The target was pantoate--beta-alanine ligase (AMP-forming) from Pseudomonadota, with the sequence: MADILEGAFRPGFFVGVSTVVHKLFNIVQPTYTFFGQKDISQCILIQRMVRDLNMPVNVKVCPTIREHDGLAMSSRNGYLGTSERIQAAQLQQALADIVAAVQAGEHDVEALCAKARRHLNMGGWRVDYIALRDAATLGTTTSDSARLVVLGAAWMGKTRLIDNLDFTPSAQT

The starting binder was a nanobody (VHH), with the sequence: QLQLVESGGGLVQAGGSMRLSCAASRNIANDIMGWHRQAPGKQRELVAKIVLTRTDYADSVKGRFTISRDNTKNTVYLQMNSLKVEDTAVYYCAAWTWLKDKLYWGQGTQVTVSS

Predicted structure:
Amino acid sequence: MADILEGAFRPGFFVGVSTVVHKLFNIVQPTYTFFGQKDISQCILIQRMVRDLNMPVNVKVCPTIREHDGLAMSSRNGYLGTSERIQAAQLQQALADIVAAVQAGEHDVEALCAKARRHLNMGGWRVDYIALRDAATLGTTTSDSARLVVLGAAWMGKTRLIDNLDFTPSAQT
Amino acid sequence: QLQLVESGGGLVQAGGSMRLSCAASRNIANDIMGWHRQAPGKQRELVAKIVLTRTDYADSVKGRFTISRDNTKNTVYLQMNSLKVEDTAVYYCAAWTWLKDKLYWGQGTQVTVSS
């Protein structure tokens, strides 16, 4: 977990997050805790910590709140210039296009993600990753995956944006 | 299934300006859009392209031509300024659907630049 996707691009971050959250759970002892889906790697990390340590905490993942054009709400959006703000929804749109392709029967996950990375890079982004994964684990998808997630991180100028879209794959023939 | 229809071509004097339009049959915000041209007896050449909001131009037209896209009208434009006789060609709108690696062409519009 700490060394894949977001963990590979932010070394040490998830060790620090789990330490702080673990301490807070011991001090506060909440029955329920809530995390936003936009930070899905963090959500899965905390869910695993609670499970593996047998903590009496119910983790609830809240859907991402979005601007009118689909851009995930984030305090980092304030650093975008006017032109960059117009472009920022392009990350979400690329993820949505991958979802639509998978739902239409496309199965070559690596090719879809590679095409998306190329498209965004050609359009002026600097892509850290685009990936389609099992939504419960962030591992490689299988035919048994109940839900999938497409996720990405990319730079628009000096601002790094992250997003993901989870979905239930359409029935196969 | 993407249809592209060019318009705005015609006769113009050297030094003049002209604006070409390319109407698409669907939303093209995520397509790579381009203008190509083919002069008599020449191969078709890329003139300008737009990927998301980034534009690129052939050296022969830099500073004179501008590609733009209006996603609310599903239309791509080519503004051509300081036209030269060597700009005479049939101009084609092209779309590349990045996800499917499929290329679509319009019918073309004639641009003739007279001295």

The site was largely helical. One stretch of the target presented Gln87, Gln90 and Asp97, and another ran from Lys115 through His119 to Gly123 before entering a loop. All three of the nanobody's complementarity-determining regions (CDRs) met this surface.

All structures and outcomes below were predicted computationally, and none was tested experimentally. Residues are numbered sequentially along each chain, not by an antibody scheme. Each step modified, and was compared with, the parent sequence, meaning the best design up to that point.

## Step 1: Arg54→Lys

Arg54, in the binder's CDR2, rested against target Gly123. Replacing it with lysine left predicted binding essentially unchanged, and the parent sequence was kept. Lysine made the same contact, suggesting that either long, basic side chain could serve.

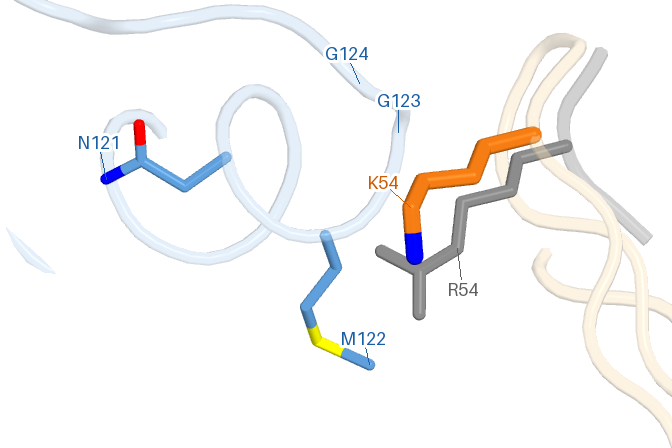
Arg54→Lys near target Met122 and Gly123, with the old side chain in gray, the new one in orange and target residues in blue. These views use one predicted model apiece and draw its polar contacts as dashes; some don't hold up in repeat predictions, and the text doesn't count them.

## Step 2: Leu99→Glu

In CDR3, Leu99 lay against target Asp97, and its backbone hydrogen-bonded to target Lys115. The glutamate variant was predicted to bind far worse and was discarded. The model could not place it reliably on the target. Exchanging a hydrophobic side chain for a carboxylate beside the target's Asp97 may have introduced charge repulsion.

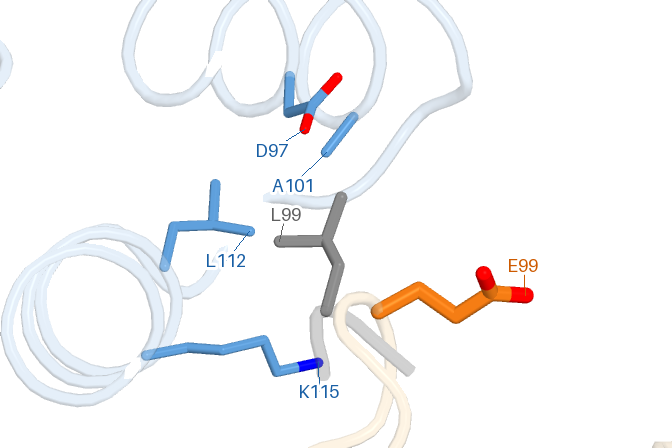
Leu99→Glu with target Asp97, Ala101, Leu112 and Lys115.

## Step 3: Trp98→Val/Leu99→Tyr

This step changed Leu99 together with its neighbour Trp98, which contacted target Lys115, Ala116 and His119 and hydrogen-bonded to that histidine. By the model, the variant was much less likely to bind, so the parent sequence stood. No dependable binding geometry emerged. Valine probably covered too little of the helix, or tyrosine fitted poorly, but the two effects could not be separated.

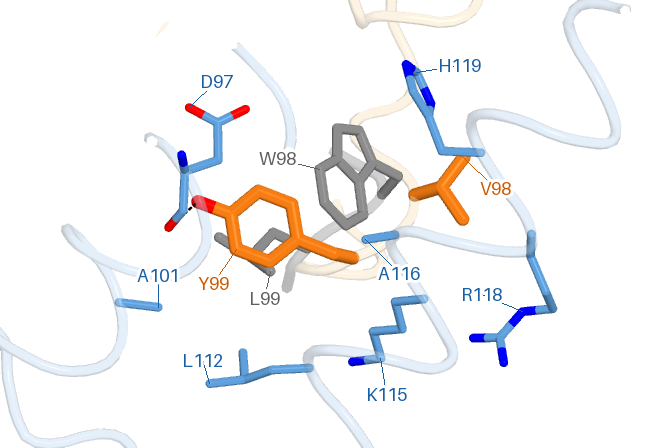
Trp98→Val/Leu99→Tyr with target Asp97, Lys115, Ala116 and His119.

## Step 4: Val51→His

Val51 of CDR2 touched target Met122 and Gly123. Histidine here gave a better predicted binder and was carried forward. It preserved those contacts and also reached target His119, hydrogen-bonding to both its side chain and its backbone. The imidazole's reach and polar nitrogens, which valine lacks, probably explained the gain.

Nearby, binder Thr53 traded its hydrogen bond to target Gln87 for bonds to the Gly123 backbone and contact with Met156. Binder Ile32 left target Met122, and binder Trp98 lost its hydrogen bond to His119.

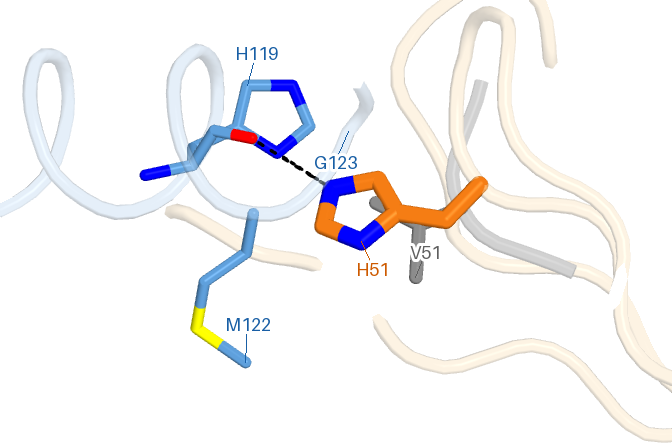
Val51→His beside target His119, Met122 and Gly123.

## Step 5: Thr97→Asp

The binder's Thr97, in CDR3, had no persistent contact with the target. Aspartate was predicted to strengthen binding and entered the parent sequence. It made no lasting contact either, although binder Trp98 regained its hydrogen bond to target His119 and binder Thr53 lost touch with target Met156. An indirect effect on the loop was possible, but the contacts offered no clear explanation.

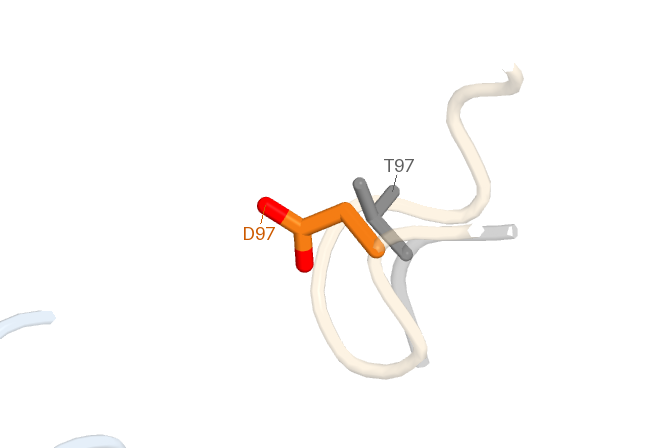
Thr97→Asp in the binder, with no target residue close enough to be drawn.

## Step 6: Asn30→Asp/Trp98→Ala

Asn30 of CDR1 touched target Gln93 and hydrogen-bonded to target Asp97 and, through its own backbone, His119. Binder Trp98 by now spanned target Ala94, Asp97, Lys115, Ala116 and His119. The double substitution produced a far poorer predicted binder and was dropped. Its position on the target was uncertain. Losing the broad indole surface and placing an acid beside target Asp97 could each have contributed.

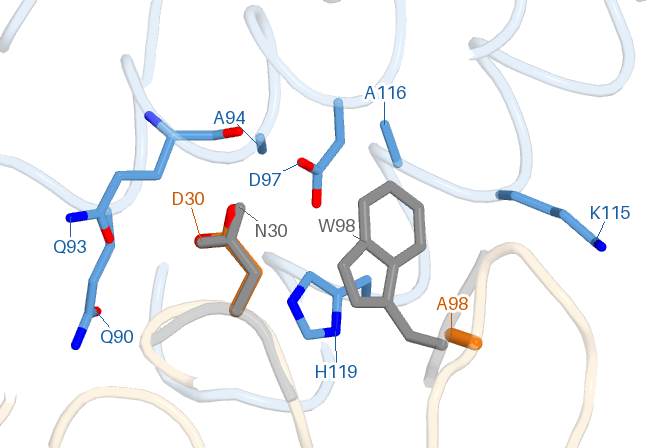
Asn30→Asp/Trp98→Ala, laid onto the parent's pose, with target Gln93, Asp97, Lys115 and His119.

## Step 7: Asn30→Thr/Thr53→Gln

Binder Asn30, still bonded to target Asp97 and His119, was changed along with Thr53, which touched target Gln87 and bonded to the Gly123 backbone. The variant was predicted to bind better, and both substitutions were retained.

Thr30 reproduced the asparagine's contacts. The longer Gln53 kept the Gln87 contact and the main-chain bond to Gly123, gave up threonine's side-chain bond, and extended to target Gly124 and Trp125. Binder Ile32 met target His119, while Trp98 again lost its hydrogen bond there. Either threonine's compact shape or glutamine's reach might have helped.

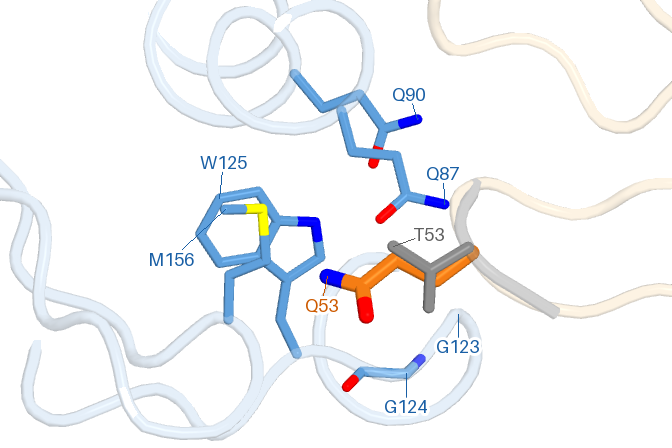
Thr53→Gln with target Gln87, Gly123, Gly124 and Trp125.

## Step 8: Asp101→Glu

Asp101, in the binder's CDR3, formed a salt bridge with target Lys115. With glutamate, the design was about as likely to bind, by the model, and the substitution was not adopted. The longer acid touched Lys115 without forming the bridge, which suggested that this ion pair contributed little.

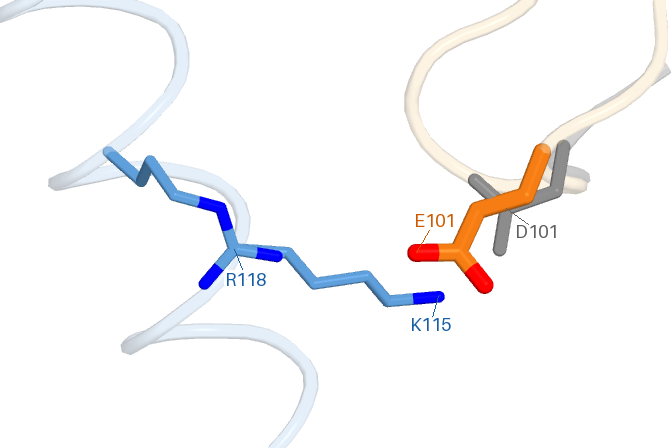
Asp101→Glu near target Lys115 and Arg118.

## Step 9: His51→Met

Binder His51 sat against target His119, Met122 and Gly123 and hydrogen-bonded to His119. Methionine was predicted to weaken binding greatly, so histidine stayed. Met51 touched the same residues but formed none of the hydrogen bonds, and a restored bond from binder Trp98 to His119 did not compensate. Filling the space was apparently insufficient without the polar interactions.

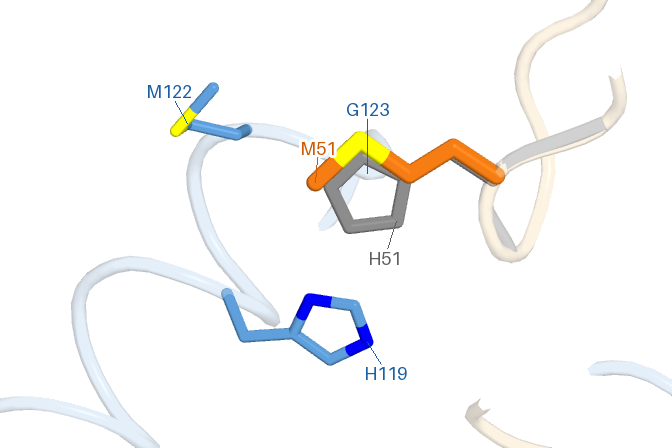
His51→Met beside target His119, Met122 and Gly123.

## Step 10: Ala29→Val

Ala29 of CDR1 contacted target Gln93. The model judged the valine variant more likely to bind, and it became the parent sequence. Val29 reached target Gln90 as well as Gln93, so its branched side chain plausibly covered more of the helix face. Binder Trp98 gained a backbone hydrogen bond to target Lys115 but left Ala94, and binder Gln53 withdrew from target Gly124 and Trp125.

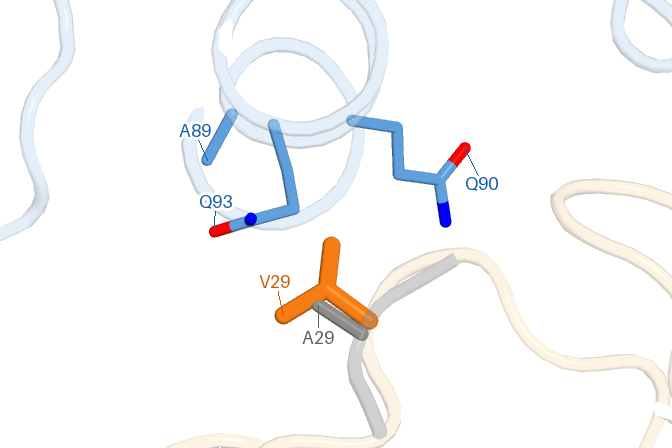
Ala29→Val with target Ala89, Gln90 and Gln93.

## Step 11: Ile32→Trp/Trp98→Ser

Binder Ile32 and Trp98 both leaned on target His119, and Trp98 also met target Asp97, Lys115 and Ala116. Substituting both gave a much poorer predicted binder, which was set aside. The model found no convincing arrangement of the complex. Serine may have left the helices uncovered, or tryptophan at position 32 may have crowded His119; neither was tested alone.

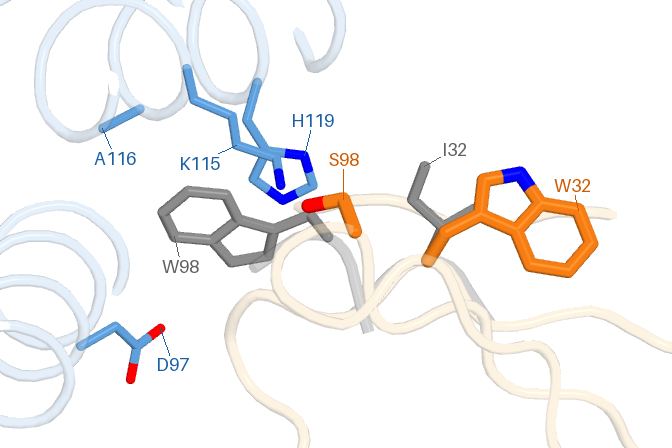
Ile32→Trp/Trp98→Ser, laid onto the parent's pose, with target Asp97, Lys115, Ala116 and His119.

## Step 12: Arg54→Lys

In the current parent sequence, Arg54 touched target Gly123 and Gly124 and hydrogen-bonded to the Met122 backbone. Lysine made no appreciable difference to predicted binding, and arginine was kept. Lys54 held the glycine contacts without the hydrogen bond, while binder Trp98 gained a bond to target Asp97. The bond to Met122 therefore appeared dispensable.

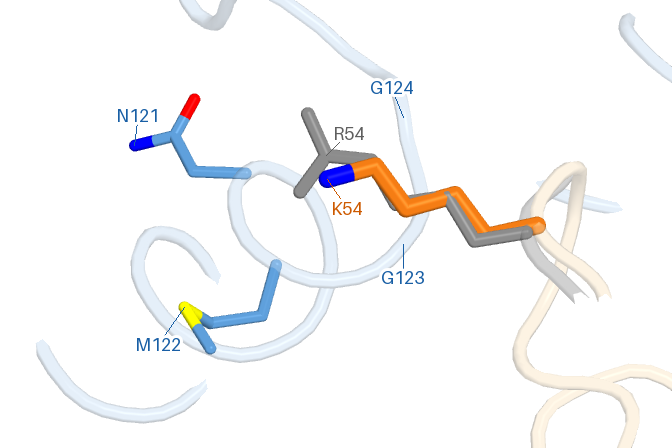
Arg54→Lys with target Met122, Gly123 and Gly124.

## Step 13: His51→Ser

Serine replaced the binder histidine that bonded to target His119 and lay against Met122 and Gly123. This variant was predicted to bind far worse and was rejected. Ser51 only grazed His119 and Gly123, and binder Trp98 lost its backbone bond to target Lys115. Although polar, serine was probably too short to reach the histidine's hydrogen-bonding partners.

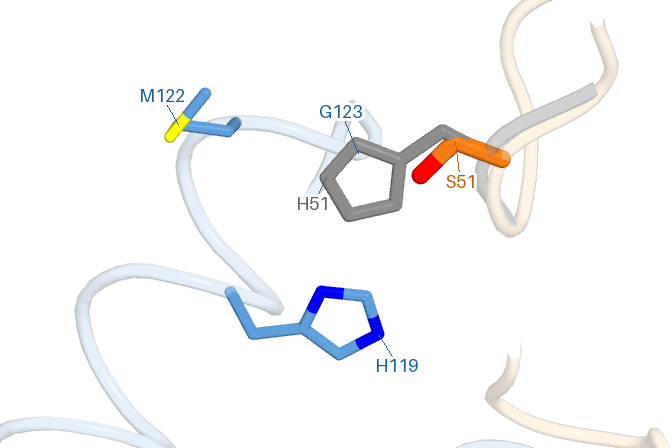
His51→Ser beside target His119, Met122 and Gly123.

## Step 14: Thr30→Asn

Binder Thr30 contacted target Gln93 and Ala94 and hydrogen-bonded to target Asp97 and His119. Restoring asparagine was predicted to weaken binding, so threonine remained. Asn30 bonded to target His119 and the Gln90 backbone but no longer to Asp97. Binder Ile32 also lost target His119, and Trp98 lost its contact with target Asp97 and its bond to Lys115. In this background, threonine seemed to seat the neighbouring residues better.

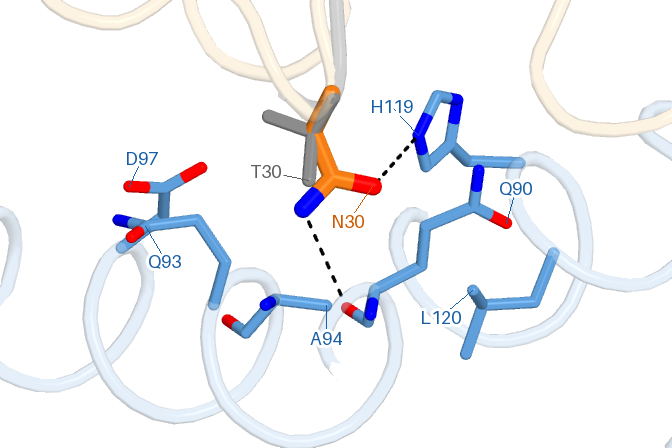
Thr30→Asn with target Gln90, Gln93, Ala94, Asp97 and His119.

## Step 15: Arg54→Ile

Isoleucine removed the charge of binder Arg54, which lay along target Gly123 and Gly124 and bonded to the Met122 backbone. Predicted binding stayed about level, and the parent sequence was unchanged. Ile54 kept only the glycine contacts, implying that neither the charge nor the hydrogen bond mattered much.

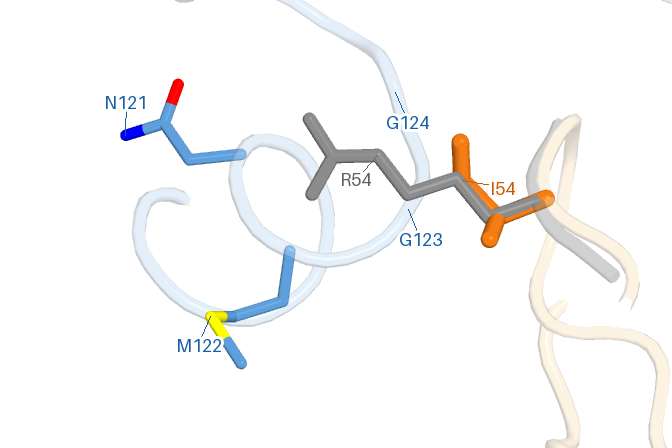
Arg54→Ile with target Met122, Gly123 and Gly124.

## The final design and the target's preferences

The best design, reached at step 10, carried Ala29→Val/Asn30→Thr/Val51→His/Thr53→Gln/Thr97→Asp. It was predicted to bind far better than the starting nanobody, and its interface was modelled with confidence.

Its sequence was: QLQLVESGGGLVQAGGSMRLSCAASRNIVTDIMGWHRQAPGKQRELVAKIHLQRTDYADSVKGRFTISRDNTKNTVYLQMNSLKVEDTAVYYCAAWDWLKDKLYWGQGTQVTVSS

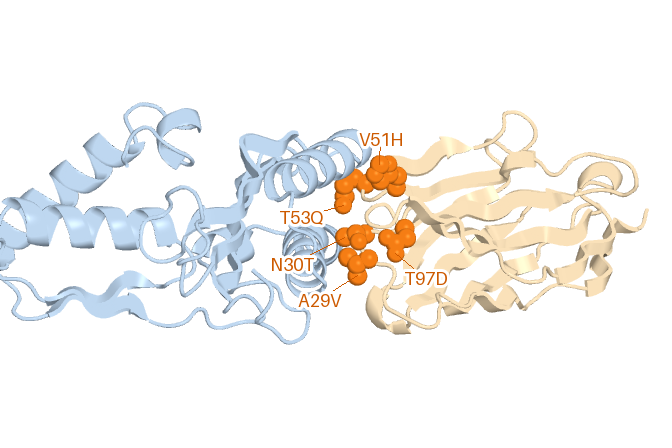
The final complex, with the target in pale blue, the binder in pale orange and side chains that differ from the start as orange spheres.

The predictions favoured a binder that surrounded target His119 with residues from all three CDRs. The clearest preference was for histidine at binder position 51, which combined reach with hydrogen bonding where valine, methionine and serine did not. In CDR1, they favoured valine at 29 against target Gln90 and Gln93, and a compact, neutral threonine at 30 bonded to target Asp97.

In CDR3, the aromatic Trp98 bridged the two helical stretches, and the hydrophobic Leu99 lay against target Asp97, Ala101 and Leu112. Aspartate was preferred at binder position 97 despite making no steady contact. In CDR2, Leu52 lay among target Gln90, His119, Leu120 and Gly123 but was never varied, while Gln53, which finally hydrogen-bonded to target Gln87, Gln90 and Gly123, was never tested alone. Binder positions 54 and 101 tolerated the substitutions tried.

The predictions argued against glutamate at binder position 99, beside the target's acidic Asp97. They also argued against shrinking Trp98: every variant that did so was a far poorer predicted binder, although each carried a second substitution.